Biochemist: The target is an archaeal Halobacterial output domain-containing protein: MTEQEGRFLVTHADAESAVLKDVDRGQVHTLAENPGVEEQEVIEGTVAPEPPMEVQYRLVDFESRCRLSVEHSAEPPTKQERDIAAEQPEGELTTRERAGTGELHVLTVPDAETEAAVEDVLDDEGTLARAARLGVNRVEIRSDDGVVSVRYLP

The starting nanobody, numbered sequentially along its chain, is: QVQLQESGGGLVQAGGSLRLSCAASGHTLRYYIVGWFRQAPGKEREFVGAIRWFSGSTSYADSVKDRFTISRDNAKNTVYLEMNNLKPEDTAVYYCAAILSINGPVFDPDEYYYWGQGTQVTVSS

The two are predicted to dock like this:
């Protein structure tokens, strides 16, 4: 019976239970009861196995709790982002660190596939987990004509 | 959400060959990177190789370069790891993993989000 401190993404929540994924270790913790957490929240806290079977967990306590946002912006990619996309082949990615906290990721896709690529990012738990690991609360997707930009922002 | 299932592991003699499969469901892998990792008993999980689905571009760890080949089958939404000239040192549980291309490229297993359950490969001398 071992308590585990971690950073957890809430991947499912209903009135009876919740599922927390440790974004650093990858372990999934199903809670025996929902202590009031919601999907897309990031919780820095502690979980422990729930007796007697210890197949479920409880959220023992937490230090912080925040809700991530992911949105497809009406703003087009910046000139810099368009220039990056133009200089790389279709299917290729460039990443840049931002001054301060966060990251910028630029992917080039065929023009006709731009919206499908955006939908892939919007549906991707991995993107939420990256935001959590970066310590940011906001993910902004910009797109136009084969350019997909994912902006991790505080 | 992407779900991954490895198959094709087993026991093989040194110098032999084996092909692993990683079948994906729940989502197409078109804009994903799929990586292969392995973990021997008492060791950390190590990078074997990866493929960018869209371009077909591959990369490999130095220890398996020229012996292992990664390929994909769009119709089956499946990635393959073809392992040739196997050595006892290749004995491990092999995992496939996936990450959306906009979040790659990465060689660190801690950066991959979606993981299979693993398949055992045992190379006897």
């Amino acid at each position: 019976m071992t308590e585990q401190e971690g950073r957890f993404l809430v991947t499912h929540a209903d009135a009876e239970s919740a599922v927390l994924k440790d974004v650093d270790r990858g372990q999934v913790h199903t809670l025996a009861e929902n202590p009031g957490v919601e999907e897309q929240e990031v919780i820095e806290g502690t979980v422990a196995p729930e007796p007697p079977m210890e197949v479920q967990y409880r959220l023992v306590d937490f230090e912080s709790r925040c809700r991530l946002s992911v949105e497809h912006s009406a703003e087009p990619p910046t000139k810099q982002e368009r220039d990056i996309a133009a200089e790389q082949p279709e299917g290729e990615l460039t990443t840049r660190e931002r001054a301060g906290t966060g990251e910028l990721h630029v992917l080039t896709v065929p023009d006709a596939e731009t919206e499908a690529a955006v939908e892939d990012v919007l549906d991707d738990e991995g993107t939420l987990a990256r935001a959590a690991r970066l310590g940011v609360n906001r993910v902004e997707i910009r797109s136009d004509d084969g350019v997909v930009s994912v902006r991790y922002l505080p | 959400q992407v779900q991954l299932q490895e198959s094709g592991g087993g026991l093989v003699q040194a110098g032999g060959s084996l092909r692993l499969s990683c079948a994906a469901s729940g989502h197409t892998l078109r804009y994903y990177i799929v990586g292969w990792f392995r973990q021997a008993p008492g060791k950390e999980r190590e990078f074997v190789g990866a493929i960018r689905w869209f371009s077909g571009s591959t990369s490999y760890a130095d220890s398996v370069k020229d012996r292992f080949t990664i390929s994909r089958d769009n119709a089956k939404n499946t990635v393959y790891l073809e392992m040739n000239n196997l050595k006892p040192e290749d004995t491990a549980v092999y995992y496939c993993a996936a990450i959306l291309s906009i979040n790659g490229p990465v060689f660190d297993p801690d950066e991959y989000y979606y993981w299979g359950q693993g398949t055992q490969v045992t190379v006897s001398s």

Structural biologist: Every structure and binding outcome here is a computer prediction, not a measurement.

Biochemist: The first trial makes the mutations H27->R in CDR1 and F54->H in CDR2. What happens?

Structural biologist: Predicted stability is about the same, so the starting sequence remains the working design. Binder H27 only grazes target D120, whereas arginine forms salt bridges with D120 and D123. Histidine at 54 keeps phenylalanine's packing against target P110, loses E90 and G91, and hydrogen bonds to E113. Gains and losses may cancel.

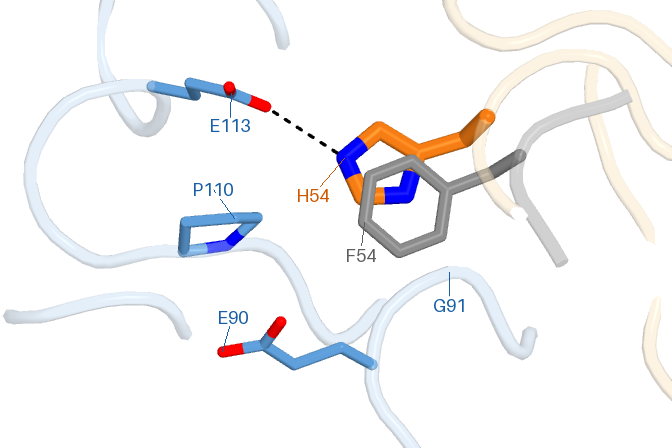
F54->H, with the old side chain gray, the new one orange, and target E90, G91, P110 and E113 blue. Each close-up shows one of several predicted models, with close polar atoms joined by dashes; the description keeps to bonds found in a majority of the models.

Biochemist: What about Y114->G in CDR3?

Structural biologist: It is predicted to destabilize the complex severely. The tyrosine hydrogen bonds to target D124 and the backbone of E125. Glycine has no side chain to offer, which may explain why the nanobody can no longer be placed reliably.

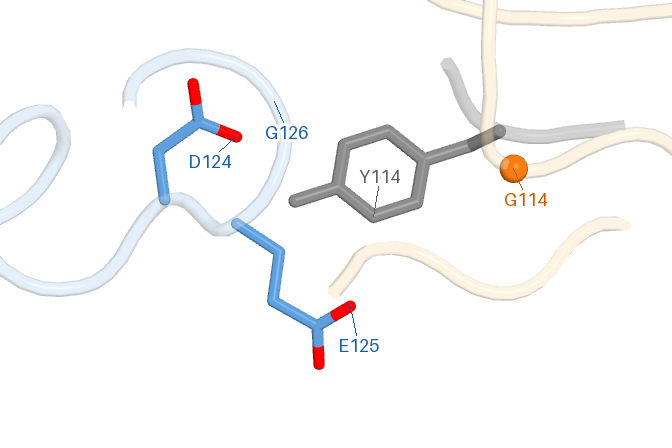
Y114->G overlaid on the working design's pose, near target D124, E125 and G126.

Biochemist: And G104->W with E111->Q, both in CDR3?

Structural biologist: The prediction hardly moves, and neither is kept. Binder G104 brushes target L93 and T95, while tryptophan finds no consistent partner. At binder 111, a salt bridge to target R130 becomes a hydrogen bond, suggesting that the charge is dispensable.

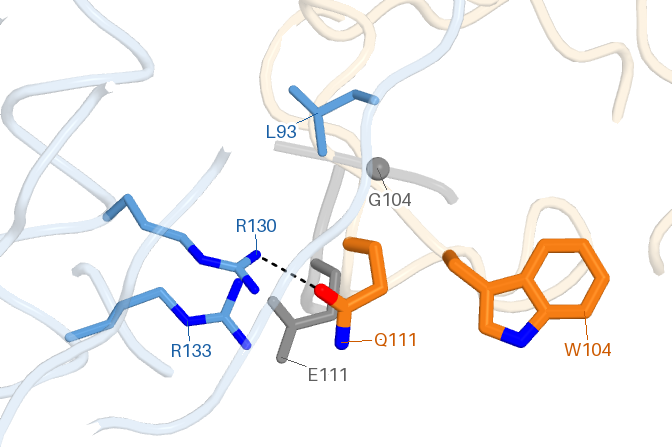
G104->W and E111->Q with target L93, R130 and R133.

Biochemist: How does Y113->N in CDR3 fare?

Structural biologist: A large destabilization is predicted. The tyrosine lies against target K21, E125, G126 and A129 and hydrogen bonds to E125. Asparagine is probably too small to cover that surface, and no convincing binding arrangement emerges.

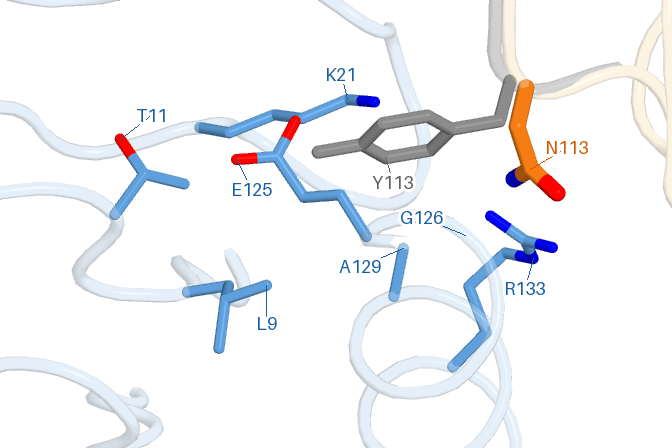
Y113->N beside target K21, E125, G126 and A129.

Biochemist: Suppose Y113->D comes with R52->S in CDR2?

Structural biologist: That pair is also predicted to destabilize the complex greatly, leaving its geometry uncertain. Binder R52 only skims target G91 and E92, whereas aspartate at 113 removes the ring and could repel target E125. The previous trial suggests that losing this tyrosine would be damaging enough.

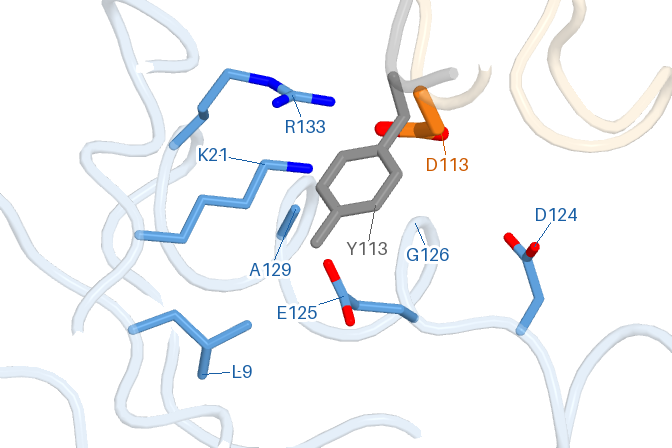
Y113->D near target K21, D124, E125 and A129.

Biochemist: What comes of F54->T plus I99->R in CDR3?

Structural biologist: Together they are predicted to be strongly destabilizing, with no dependable pose. Threonine lacks the ring that covers target E90, G91 and P110. Arginine puts a positive charge where binder I99 lightly touches target R130. Either lost packing or repulsion could be responsible.

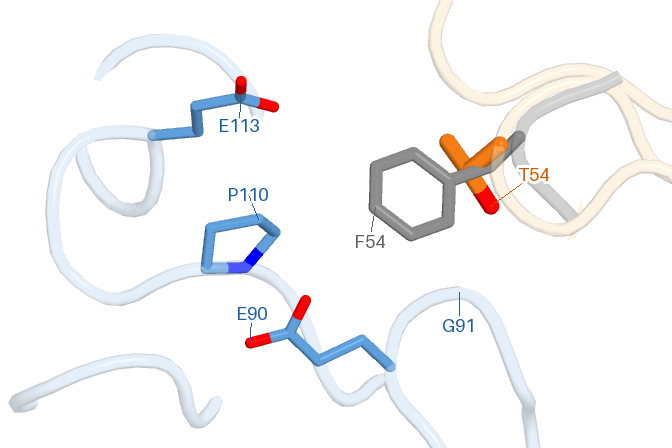
F54->T among target E90, G91, P110 and E113.

Biochemist: Does D110->T in CDR3 change anything?

Structural biologist: Predicted stability stays level, so the working design stands. Neither side chain makes lasting contact with the target, which probably explains the indifference.

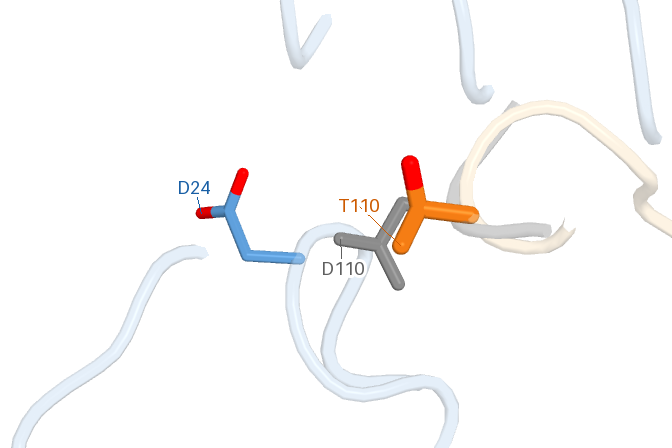
D110->T shown with target D24.

Biochemist: What about the CDR3 neighbours S101->L and I102->V?

Structural biologist: They are predicted to stabilize the complex, and both enter the working design. Serine hardly reaches target L93 and L107, but leucine packs against these hydrophobic strand residues. Valine only brushes L93, giving up isoleucine's packing with target L93, H105, V106, L107 and V150 and its backbone hydrogen bond to H105. The leucine may outweigh those losses, but this trial cannot separate the mutations.

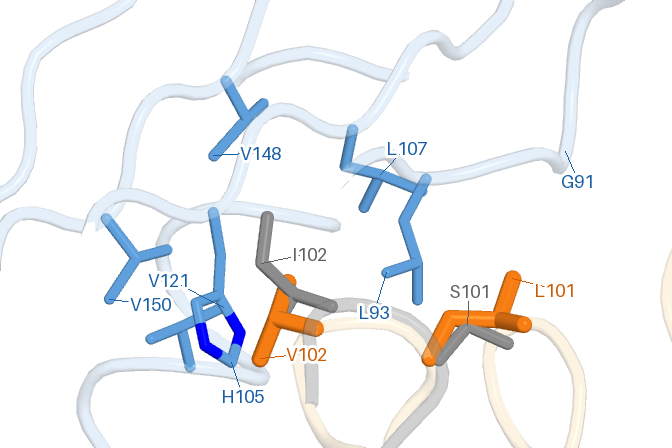
S101->L and I102->V with target L93, H105, L107 and V150.

Biochemist: On that background, what does G104->I do?

Structural biologist: It is predicted to stabilize the complex further and is carried forward. The glycine has no steady partner here, and isoleucine merely grazes target R130. Elsewhere, binder V102 gains packing with R130, and binder H27 with target D123. The benefit may be indirect, perhaps because replacing a flexible glycine restrains the loop.

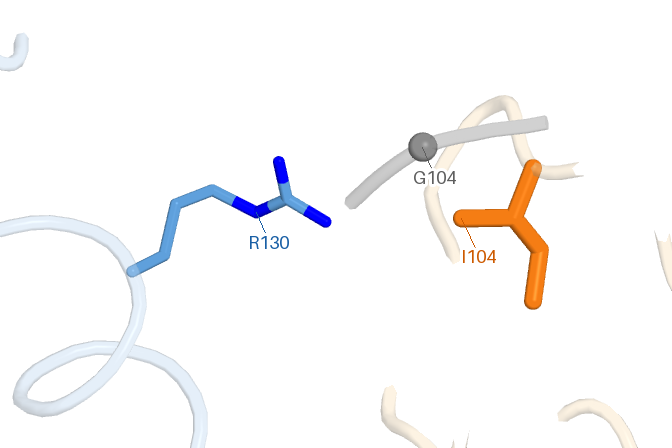
G104->I beside target R130.

Biochemist: How about F54->L?

Structural biologist: The mutation is predicted to destabilize the complex, so phenylalanine stays. Leucine still meets target G91 and P110 but exchanges E90 for V109. Among other shifts, binder L100 loses its packing with target D120, and binder V102 with target R130. A flat ring may fit this patch better than a branched chain.

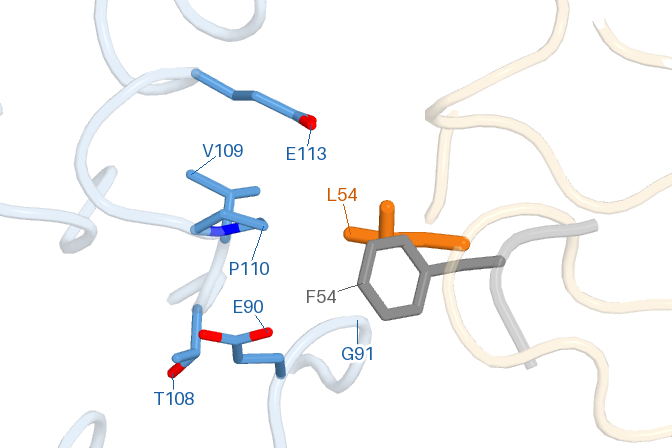
F54->L near target E90, G91, V109 and P110.

Biochemist: And Y31->F in CDR1 with N103->D in CDR3?

Structural biologist: They are predicted to be roughly neutral and are not adopted. Phenylalanine keeps tyrosine's contact with target V109 and replaces its hydrogen bond to E113 with packing against E113 and A117. Aspartate loses asparagine's hydrogen bond to target T95. The added packing may compensate, or those bonds may contribute little.

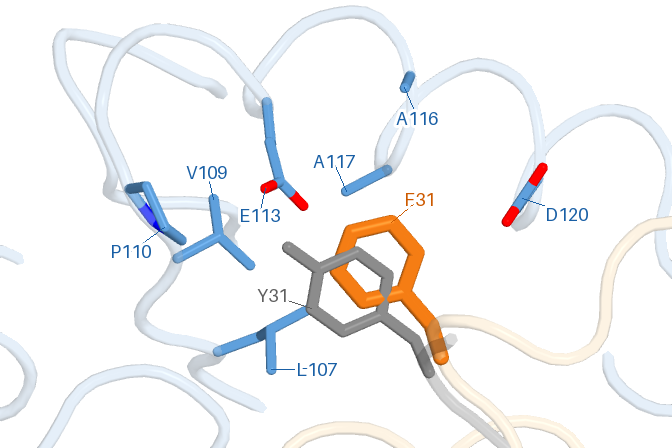
Y31->F with target V109, E113 and A117.

Biochemist: What does Y31->F do alone?

Structural biologist: Again, predicted stability is essentially unchanged, and tyrosine stays. The ring rests against target V109 and A117 without the hydrogen bond to E113, so this hydroxyl appears optional.

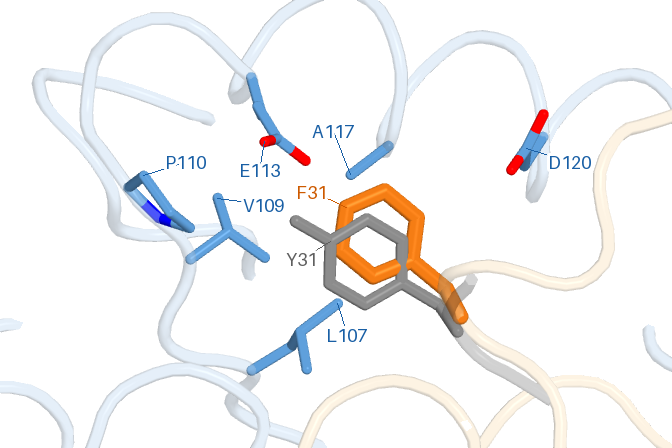
Y31->F amid target L107, V109, E113 and A117.

Biochemist: And the same substitution in CDR3, Y113->F?

Structural biologist: That one is predicted to destabilize the complex. Phenylalanine preserves the packing and the backbone hydrogen bond to target K21, but loses the hydrogen bond to E125. The hydroxyl seems to matter here, even though binder E111 gains a salt bridge with target R130.

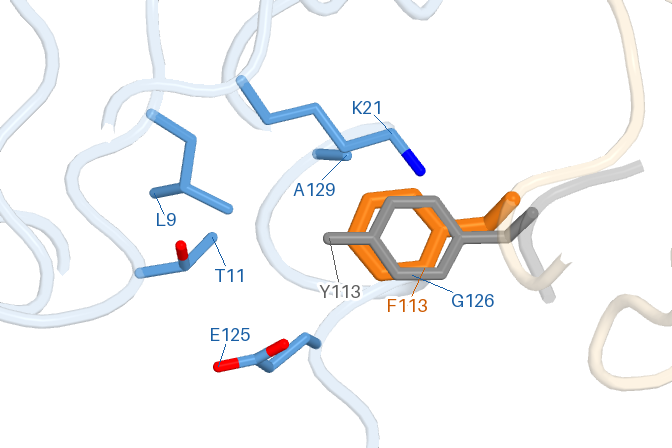
Y113->F against target K21, E125, G126 and A129.

Biochemist: What happens with I99->Q and N103->D together?

Structural biologist: The prediction is a less stable complex. Binder I99 has no persistent target contact in the working design, and glutamine only just reaches target R130. Aspartate trades the hydrogen bond to target T95 for packing with L93, while binder V102 loses its packing with R130. Since N103->D is tolerated alongside Y31->F, suspicion falls on the glutamine.

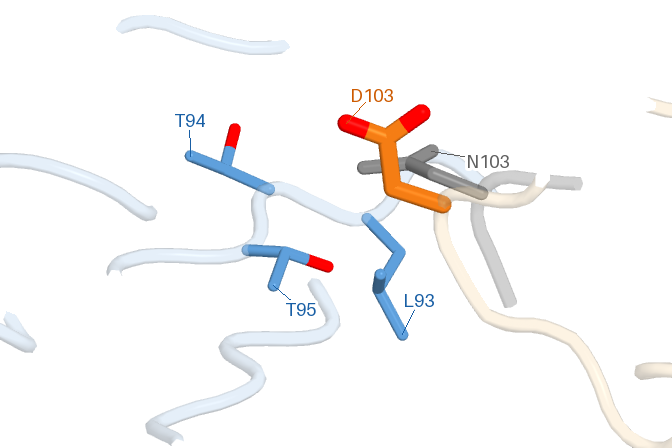
N103->D beside target L93, T94 and T95.

Biochemist: How do L100->D and Y113->K fare in CDR3?

Structural biologist: They are predicted to destabilize the complex drastically, and no trustworthy pose remains. Binder L100 nestles against target D120, V121 and D124, where aspartate would probably be repelled. Lysine might complement target E125, but lacks tyrosine's ring and hydroxyl. Each mutation's share is unknown.

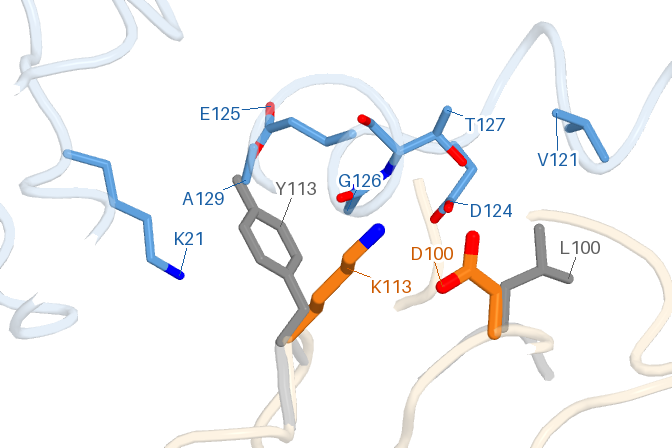
L100->D and Y113->K overlaid on the working design's pose, with target K21, V121, D124 and E125.

Biochemist: What about N103->D by itself?

Structural biologist: It leaves predicted stability about where it is and is not kept. The hydrogen bond to target T95 gives way to glancing contact with L93 and T95, apparently at little cost. That points more firmly to I99->Q in the earlier pair, although its slight contact doesn't explain why.

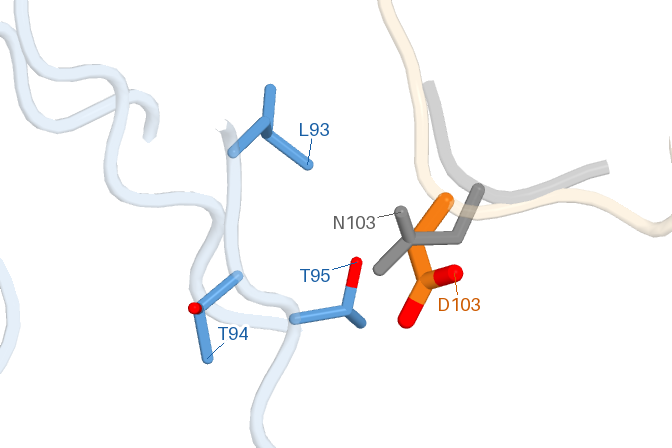
N103->D with target strand residues L93, T94 and T95.

Biochemist: And N103->L combined with Y114->H?

Structural biologist: This combination is predicted to destabilize the complex. Leucine loses the hydrogen bond to target T95. Histidine still hydrogen bonds to target D124 and packs against it, but lacks tyrosine's bond to the E125 backbone. Its shorter reach is a plausible cause, though the leucine may contribute.

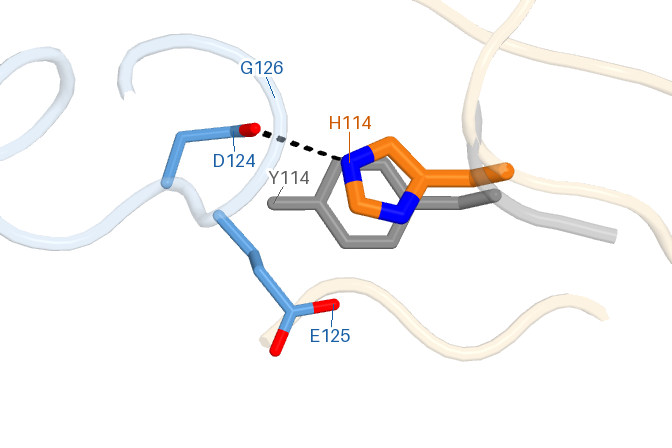
Y114->H near target D124, E125 and G126.

Biochemist: Which design is best overall?

Structural biologist: The working design carrying S101->L, I102->V and G104->I, predicted to form a far more stable complex than the starting nanobody: QVQLQESGGGLVQAGGSLRLSCAASGHTLRYYIVGWFRQAPGKEREFVGAIRWFSGSTSYADSVKDRFTISRDNAKNTVYLEMNNLKPEDTAVYYCAAILLVNIPVFDPDEYYYWGQGTQVTVSS

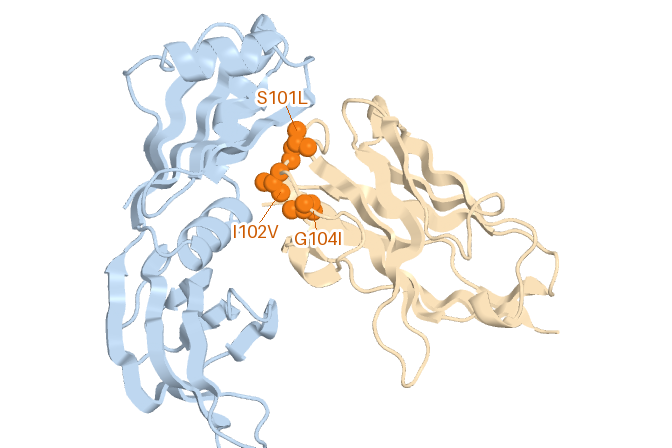
The whole final complex, with the target pale blue, the binder pale orange, and the side chains from S101->L, I102->V and G104->I as orange spheres.

Biochemist: So what does this target want from a binder?

Structural biologist: The predictions favor tyrosines at binder 113 and 114, hydrogen bonding to the target's acidic D124 and E125 region. At 113, both ring and hydroxyl appear important. They also favor a hydrophobic CDR3 stretch: L100 against target D120, V121 and D124, the L101 and V102 pair against target E92, L93, H105 and R130, and I104, possibly shaping the loop.

Outside CDR3, phenylalanine at binder 54 is preferred to leucine against target E90, G91 and P110, and either tyrosine or phenylalanine serves at binder 31. In the final model, binder H27 hydrogen bonds to target D120 and D123, while binder R30 and R52 form salt bridges with target E113 and E92 respectively, though no trial isolates their value.

Binder 103, 110 and 111 seem to tolerate the polar replacements tried. The predictions argue against replacing either CDR3 tyrosine and, less certainly because the evidence comes from paired mutations, against a polar or charged residue at binder 99 or an acidic one at 100.